Client: The target is a Solidesulfovibrio protein containing a peptidase S24/S26A/S26B/S26C domain: MPKPLPQNRLSSQPFSREVAVHAMNSLDPKTGTWTPTIMETIEIAESLTRPHLLVVRMEDSGMEPVIRRKAYVGLDCDDVTARSGEIYALSIPGEGLVIKQVERDSAGQRLRLVSASPRHAARSLAQGGHAYVVVGRVIWVIQDL

The starting design is a 79-residue minibinder: SAIEEGRALLREVQEAFERGPSGEEAERLQRRMIAFLRENADVLRDPEQRQQLEKVLDELDIPPFWASLFRLNMDVMIQ

Backbone model:
Amino acid sequence: MPKPLPQNRLSSQPFSREVAVHAMNSLDPKTGTWTPTIMETIEIAESLTRPHLLVVRMEDSGMEPVIRRKAYVGLDCDDVTARSGEIYALSIPGEGLVIKQVERDSAGQRLRLVSASPRHAARSLAQGGHAYVVVGRVIWVIQDL
Amino acid sequence: SAIEEGRALLREVQEAFERGPSGEEAERLQRRMIAFLRENADVLRDPEQRQQLEKVLDELDIPPFWASLFRLNMDVMIQ
């Protein structure tokens, strides 16, 4: 008696989900603040999804080689309290969204934005007020090497 | 209601920015915004409720960058 055909790989594979990918350099022309604009949709493994995930595509090379230009970057938008050593996406007026490693000043007065590239100088921003807004913590990167 | 809670929060934001919040206060207000939106995501998926909250945002004198942040998090959380 012949056995049923084995199920194809679709029934045995991890599920994937479509997610929108947003541009980092889209600004609201009225306010000059970052406004996420969908540029494409990609499929990612469901294990990479979570509530309040925001996906962007890396626009610059300041975090190379850790995060390369054109990488897809997953942001946890629930995690907005900057902790030293972690990587965050920040909205800076007039600049759009930037992705940097952060270091908090021991006095709590300033936040240093550190590039992974050794050729890029660190920036220092005053905490609070209108200097920046943390959008979320980088939780994953999908990139070609 | 979700709209009355949102109004109260946004009024607190307006008042804080009128006097100039500390960095810690600004971070706390942002976390409260996120918690509010998470707790009310189901209600805010109703376009009429969303529109009412948008009107509150327009009525108050909220700093533009904060208003943009509020709308971003609303979009992310109610999808």

Where do they meet?

Consultant: The site combines target strands, including Val133 to Val135, with loops around Thr31 to Pro36, His52, Cys77 to Ala82 and Gln127 to Tyr132. The binder mainly presents its second and fourth helices. Every structure and outcome here is computed, not measured in a laboratory.

Client: Round one is F17Y/E27D. Binder Phe17 rests on target His130, while Glu27 forms a salt bridge with target Arg104 and a hydrogen bond with Gln127. What happens to affinity?

Consultant: Predicted affinity falls, so the parent, our best design so far, stays. The variant has no reliable placement. The shorter aspartate may struggle to reach Arg104, but tyrosine's added hydroxyl could also be responsible.

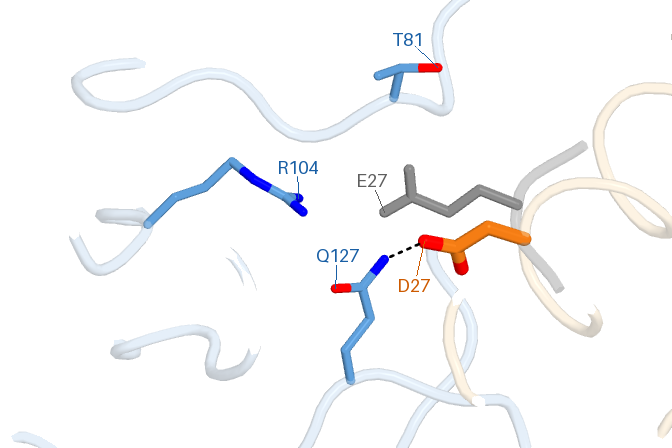
E27D near target Thr81, Arg104 and Gln127, with the old side chain gray, the new one orange and target residues blue. The close-ups each come from a single predicted structure, whose polar contacts are dashed; only those that persist from model to model count as bonds in the text.

Client: Next is I34Q/R38D. Binder Ile34 lies against target Val80, and Arg38 touches target His52 and pairs with Asp78. Is the effect positive, negative or null?

Consultant: Strongly negative in the prediction, with no dependable pose. Both mutations are plausible causes: one makes a hydrophobic contact polar, and the other puts a negative charge opposite Asp78.

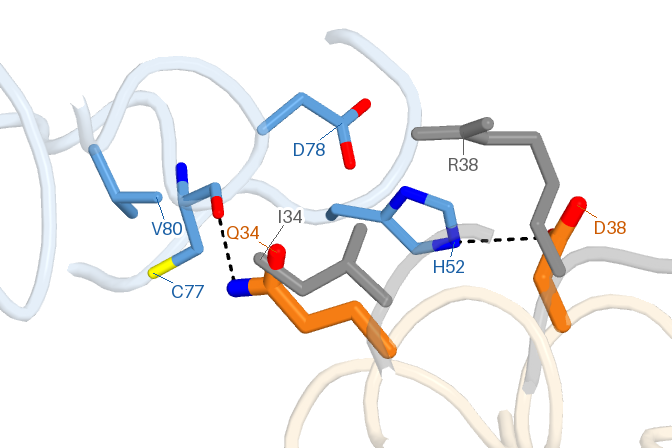
I34Q/R38D with target His52, Cys77, Asp78 and Val80.

Client: Say we introduce L72I/V76I in the fourth helix, where Leu72 contacts target Trp34 and Pro36, and Val76 meets target His52. Gain, loss or no real change?

Consultant: No real change is predicted, and the parent stays. Ile72 keeps the same partners, while Ile76 retains His52 and also reaches target Leu54. This patch seems to tolerate similar hydrophobic shapes, though an added contact need not bring an advantage.

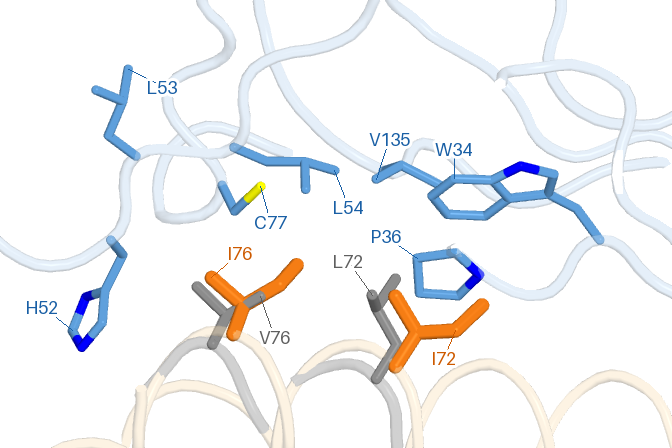
L72I/V76I with target Trp34, Pro36, His52, Leu53, Leu54, Cys77 and Val135.

Client: Binder Asn73 only grazes target Cys77. How would N73I fare against the parent?

Consultant: Likely worse, by the prediction, and its placement is uncertain. So faint a contact explains little, although a branched, nonpolar side chain may fit poorly here.

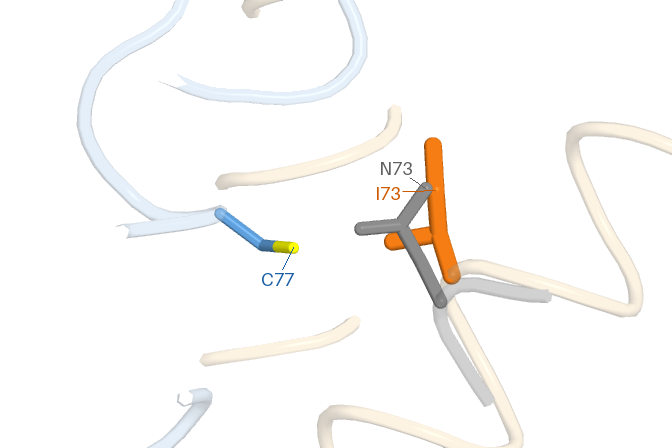
N73I beside target Cys77.

Client: Binder Phe17 leans on target His130, and Pro64, at the start of the fourth helix, on target Thr31. Does F17Q/P64L impair binding?

Consultant: Yes, predicted binding is badly impaired, and no convincing pose emerges. Losing the aromatic ring could cost packing, or leucine could suit the helix start poorly. This pair cannot separate the two.

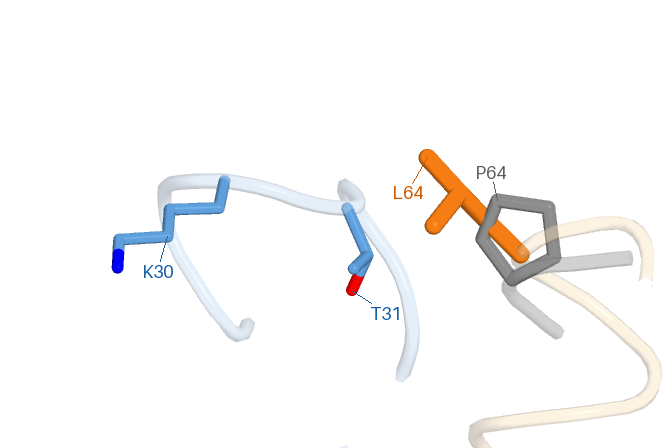
P64L near target Lys30 and Thr31.

Client: Now P64D/L69F. Binder Pro64 touches target Thr31, and Leu69 touches target Val133. Does this variant bind less well than the parent?

Consultant: No, it is predicted to bind far better and becomes the parent. Asp64 and Phe69 keep those partners. Binder Phe65 gains target Pro93 and Tyr132, and binder Trp66 hydrogen-bonds to the backbone of target Gly129, while binder Pro63 leaves His130. Aspartate often stabilizes a helix's first turn, and phenylalanine may cover the strand more fully, but neither can be credited alone.

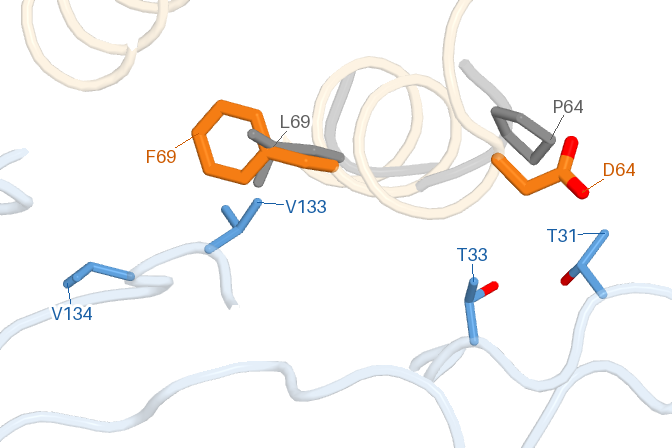
P64D/L69F with target Thr31, Thr33, Val133 and Val134.

Client: Val56, in the binder's third helix, has no consistent contact with the target. What does V56I do to affinity?

Consultant: Predicted affinity holds steady, so the parent is unchanged. Ile56 also stays clear of the target, which probably explains why an extra methyl group matters little.

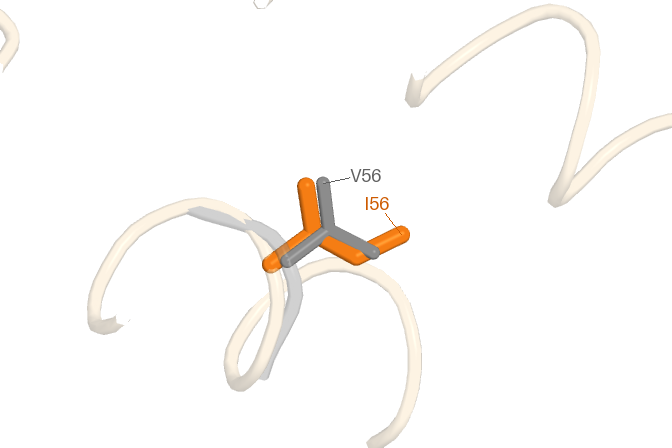
V56I, with no target residue close enough to draw.

Client: Binder Gln30 lies against target Val80 and hydrogen-bonds to the backbone of target Val134. Is Q30D positive, negative or null?

Consultant: The computed effect is strongly negative, without a trustworthy pose. Aspartate is shorter, lacks glutamine's amide hydrogen-bond donor, and would bring charge beside a hydrophobic residue. Any of these could spoil the fit.

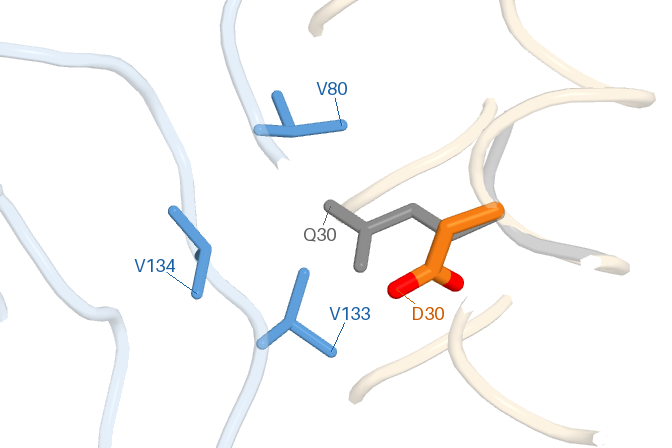
Q30D laid onto the parent's pose, with target Val80, Val133 and Val134.

Client: Suppose we make P21E/L72S. The binder's loop residue Pro21 brushes target Gly128, while Leu72 sits against target Trp34, Pro36 and Val135. Gain, loss or no real change?

Consultant: A large predicted loss, with no settled pose. Small, polar serine would probably leave that hydrophobic patch uncovered, where isoleucine kept contact. Replacing the loop proline may contribute too.

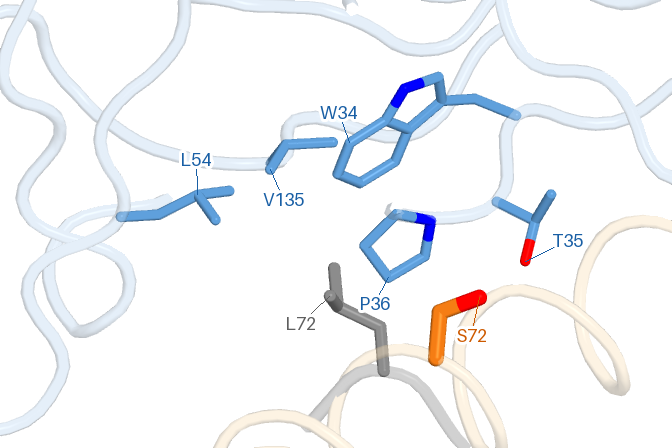
L72S with target Trp34, Thr35, Pro36, Leu54 and Val135.

Client: In this parent, binder Glu27 still forms its salt bridge with target Arg104. How would E27Q compare?

Consultant: It is expected to bind far worse, and cannot be placed reliably. Glutamine keeps roughly the same size and shape but removes the charge, suggesting that the attraction to Arg104 matters.

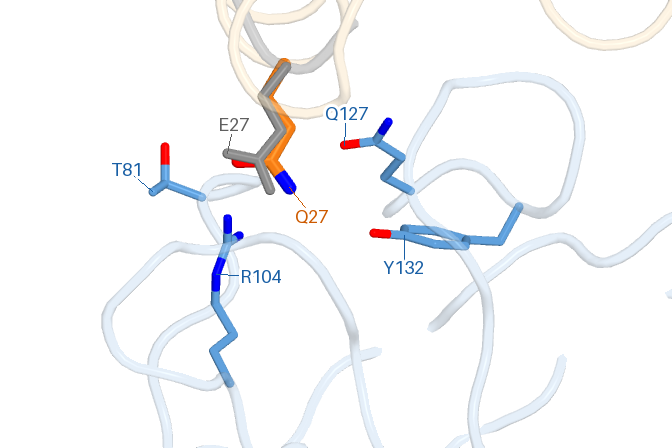
E27Q with target Thr81, Arg104, Gln127 and Tyr132.

Client: Ala26, in the binder's second helix, nestles against target Gly128. Does A26L impair binding?

Consultant: Yes, modelled binding weakens. Leu26 touches both Gly128 and Gly129, and binder Pro63, Phe65 and Ser68 gain packing against target His130, Ser91 and Thr33, respectively. However, binder Trp66 loses its hydrogen bond to Gly129. The extra bulk may shift this glycine-rich loop at a cost the new contacts cannot repay.

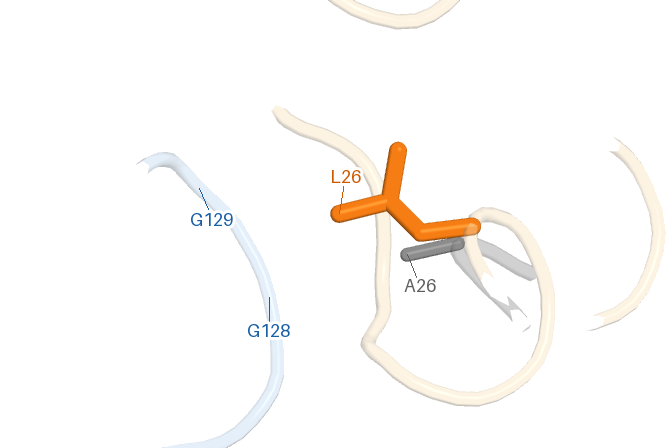
A26L beside target Gly128 and Gly129.

Client: Consider E27H/F69I, replacing the binder's partners for target Arg104 and Val133. Does it bind less well than the parent?

Consultant: Yes, much less well in the prediction, and its pose is unresolved. Histidine cannot supply glutamate's negative charge, which fits the E27Q result. Isoleucine may also cover Val133 less fully, but its share is unknown.

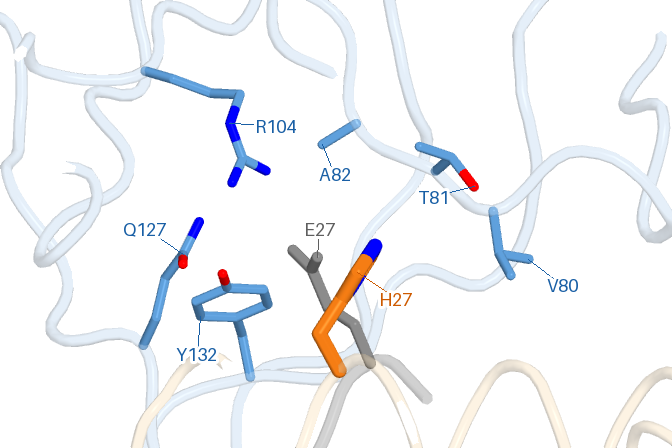
E27H with target Val80, Thr81, Ala82, Arg104, Gln127 and Tyr132.

Client: Binder Pro21 just reaches target Gly128, and Gln30 contacts target Val80 and the Val134 backbone. What happens to affinity with P21K/Q30H?

Consultant: Predicted affinity falls sharply, leaving no credible pose. Histidine, like aspartate, may be unable to reproduce glutamine's reach and hydrogen-bond geometry. Pro21 changes too, however, and both variants replacing it do poorly, so its role remains open.

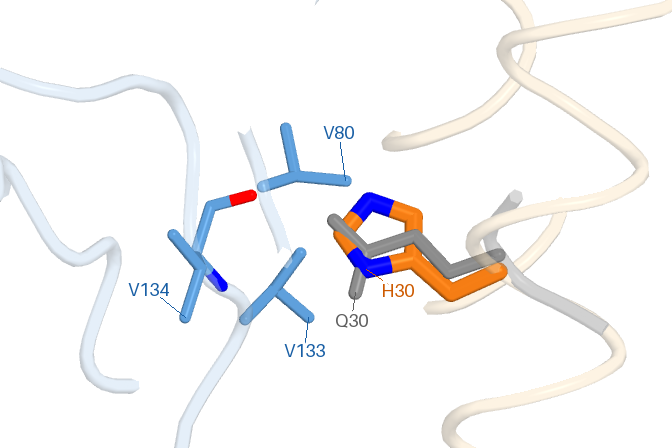
Q30H with target Val80, Val133 and Val134.

Client: Binder Val76 now touches target His52 and Cys77. Is the effect of V76L positive, negative or null?

Consultant: Strongly positive, as computed, making this the new parent. Leu76 keeps Cys77 and gives up His52, while binder Phe69 gains target Val80. Leucine favors helices more than valine or isoleucine, which branch next to the backbone, and its shape may seat this helix better. That fits the neutral isoleucine result, although that variant had a different parent and another mutation.

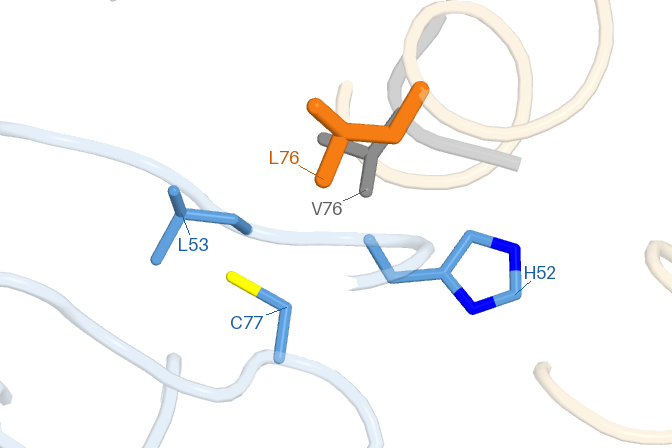
V76L with target His52, Leu53 and Cys77.

Client: Say we put in E27K, where the binder's glutamate pairs with target Arg104. Gain, loss or no real change?

Consultant: A large loss is predicted, with no reliable binding position. Lysine would set one positive charge against another. Together with the other substitutions here, this suggests that both glutamate's charge and perhaps its length are needed.

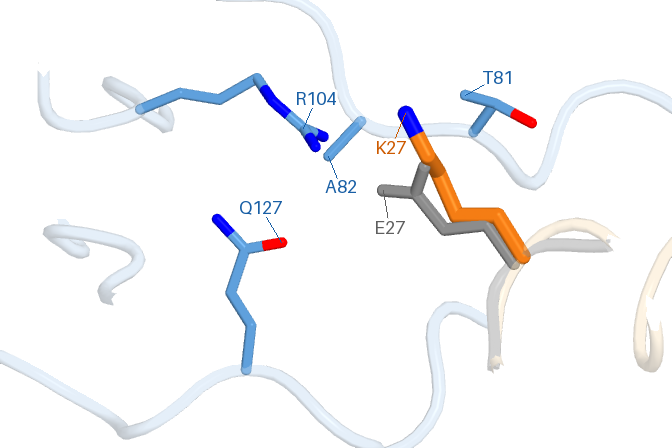
E27K laid onto the parent's pose, with target Thr81, Ala82, Arg104 and Gln127.

Client: Binder Phe65 spreads across target Thr33, Pro93 and His130 through Val133. How would F65L fare against the parent?

Consultant: Likely better, according to the prediction, and it is carried forward. Leu65 contacts target Ser91, Pro93, Tyr132 and Val133. Binder Ser68 trades its hydrogen bond with target Thr33 for one with the Trp34 backbone. Binder Gln30 loses a contact with target Val133, and Leu72 one with target Leu54. The smaller side chain may let the helix settle more comfortably despite touching less.

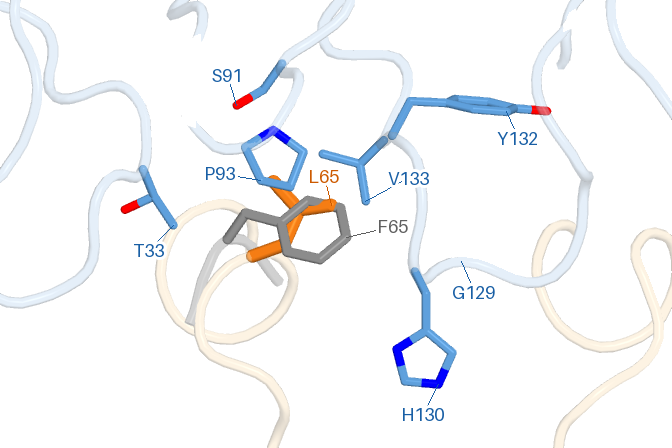
F65L with target Thr33, Ser91, Pro93, Gly129, His130, Tyr132 and Val133.

Client: Which design is best overall?

Consultant: The one carrying P64D/F65L/L69F/V76L. It is predicted to bind far better than the start, and its interface is modelled with confidence.

Its sequence is: SAIEEGRALLREVQEAFERGPSGEEAERLQRRMIAFLRENADVLRDPEQRQQLEKVLDELDIPDLWASFFRLNMDLMIQ

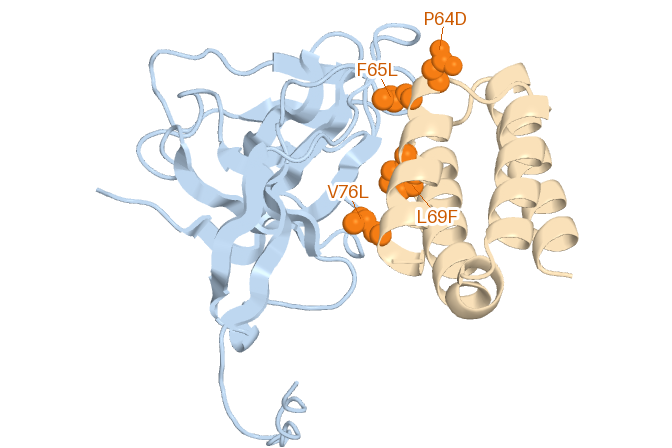
The whole final complex, with the target pale blue, the binder pale orange and side chains that differ from the start as orange spheres.

Client: What does this target want from a binder?

Consultant: On the binder's second helix, the predictions favor precise polar partners: Glu27 opposite target Arg104, and Gln30 reaching the target's Val134 backbone. They also favor keeping hydrophobic Ile34 on target Val80 and positive Arg38 opposite target Asp78, though those were only changed together. Position 26 does better with alanine than leucine beside the target's glycine loop.

On the fourth helix, they favor well-fitted hydrophobic side chains: Leu65 against target Pro93, Tyr132 and Val133, leucine or isoleucine at 72 against target Trp34 and Pro36, and Leu76 against target Cys77. Asp64 and Phe69 are favored as a pair, with the ring covering target Val80 and Val133. Binder Trp66 and Ser68 add hydrogen bonds to the target backbone, though neither was mutated.

The predictions argue against removing or reversing the charge at binder position 27, shortening Gln30 to aspartate, or putting isoleucine at 73. Less certainly, they discourage replacing Phe17 or Pro21, or making position 72 small and polar. Throughout, they favor the fit of a side chain over the number of target residues it touches.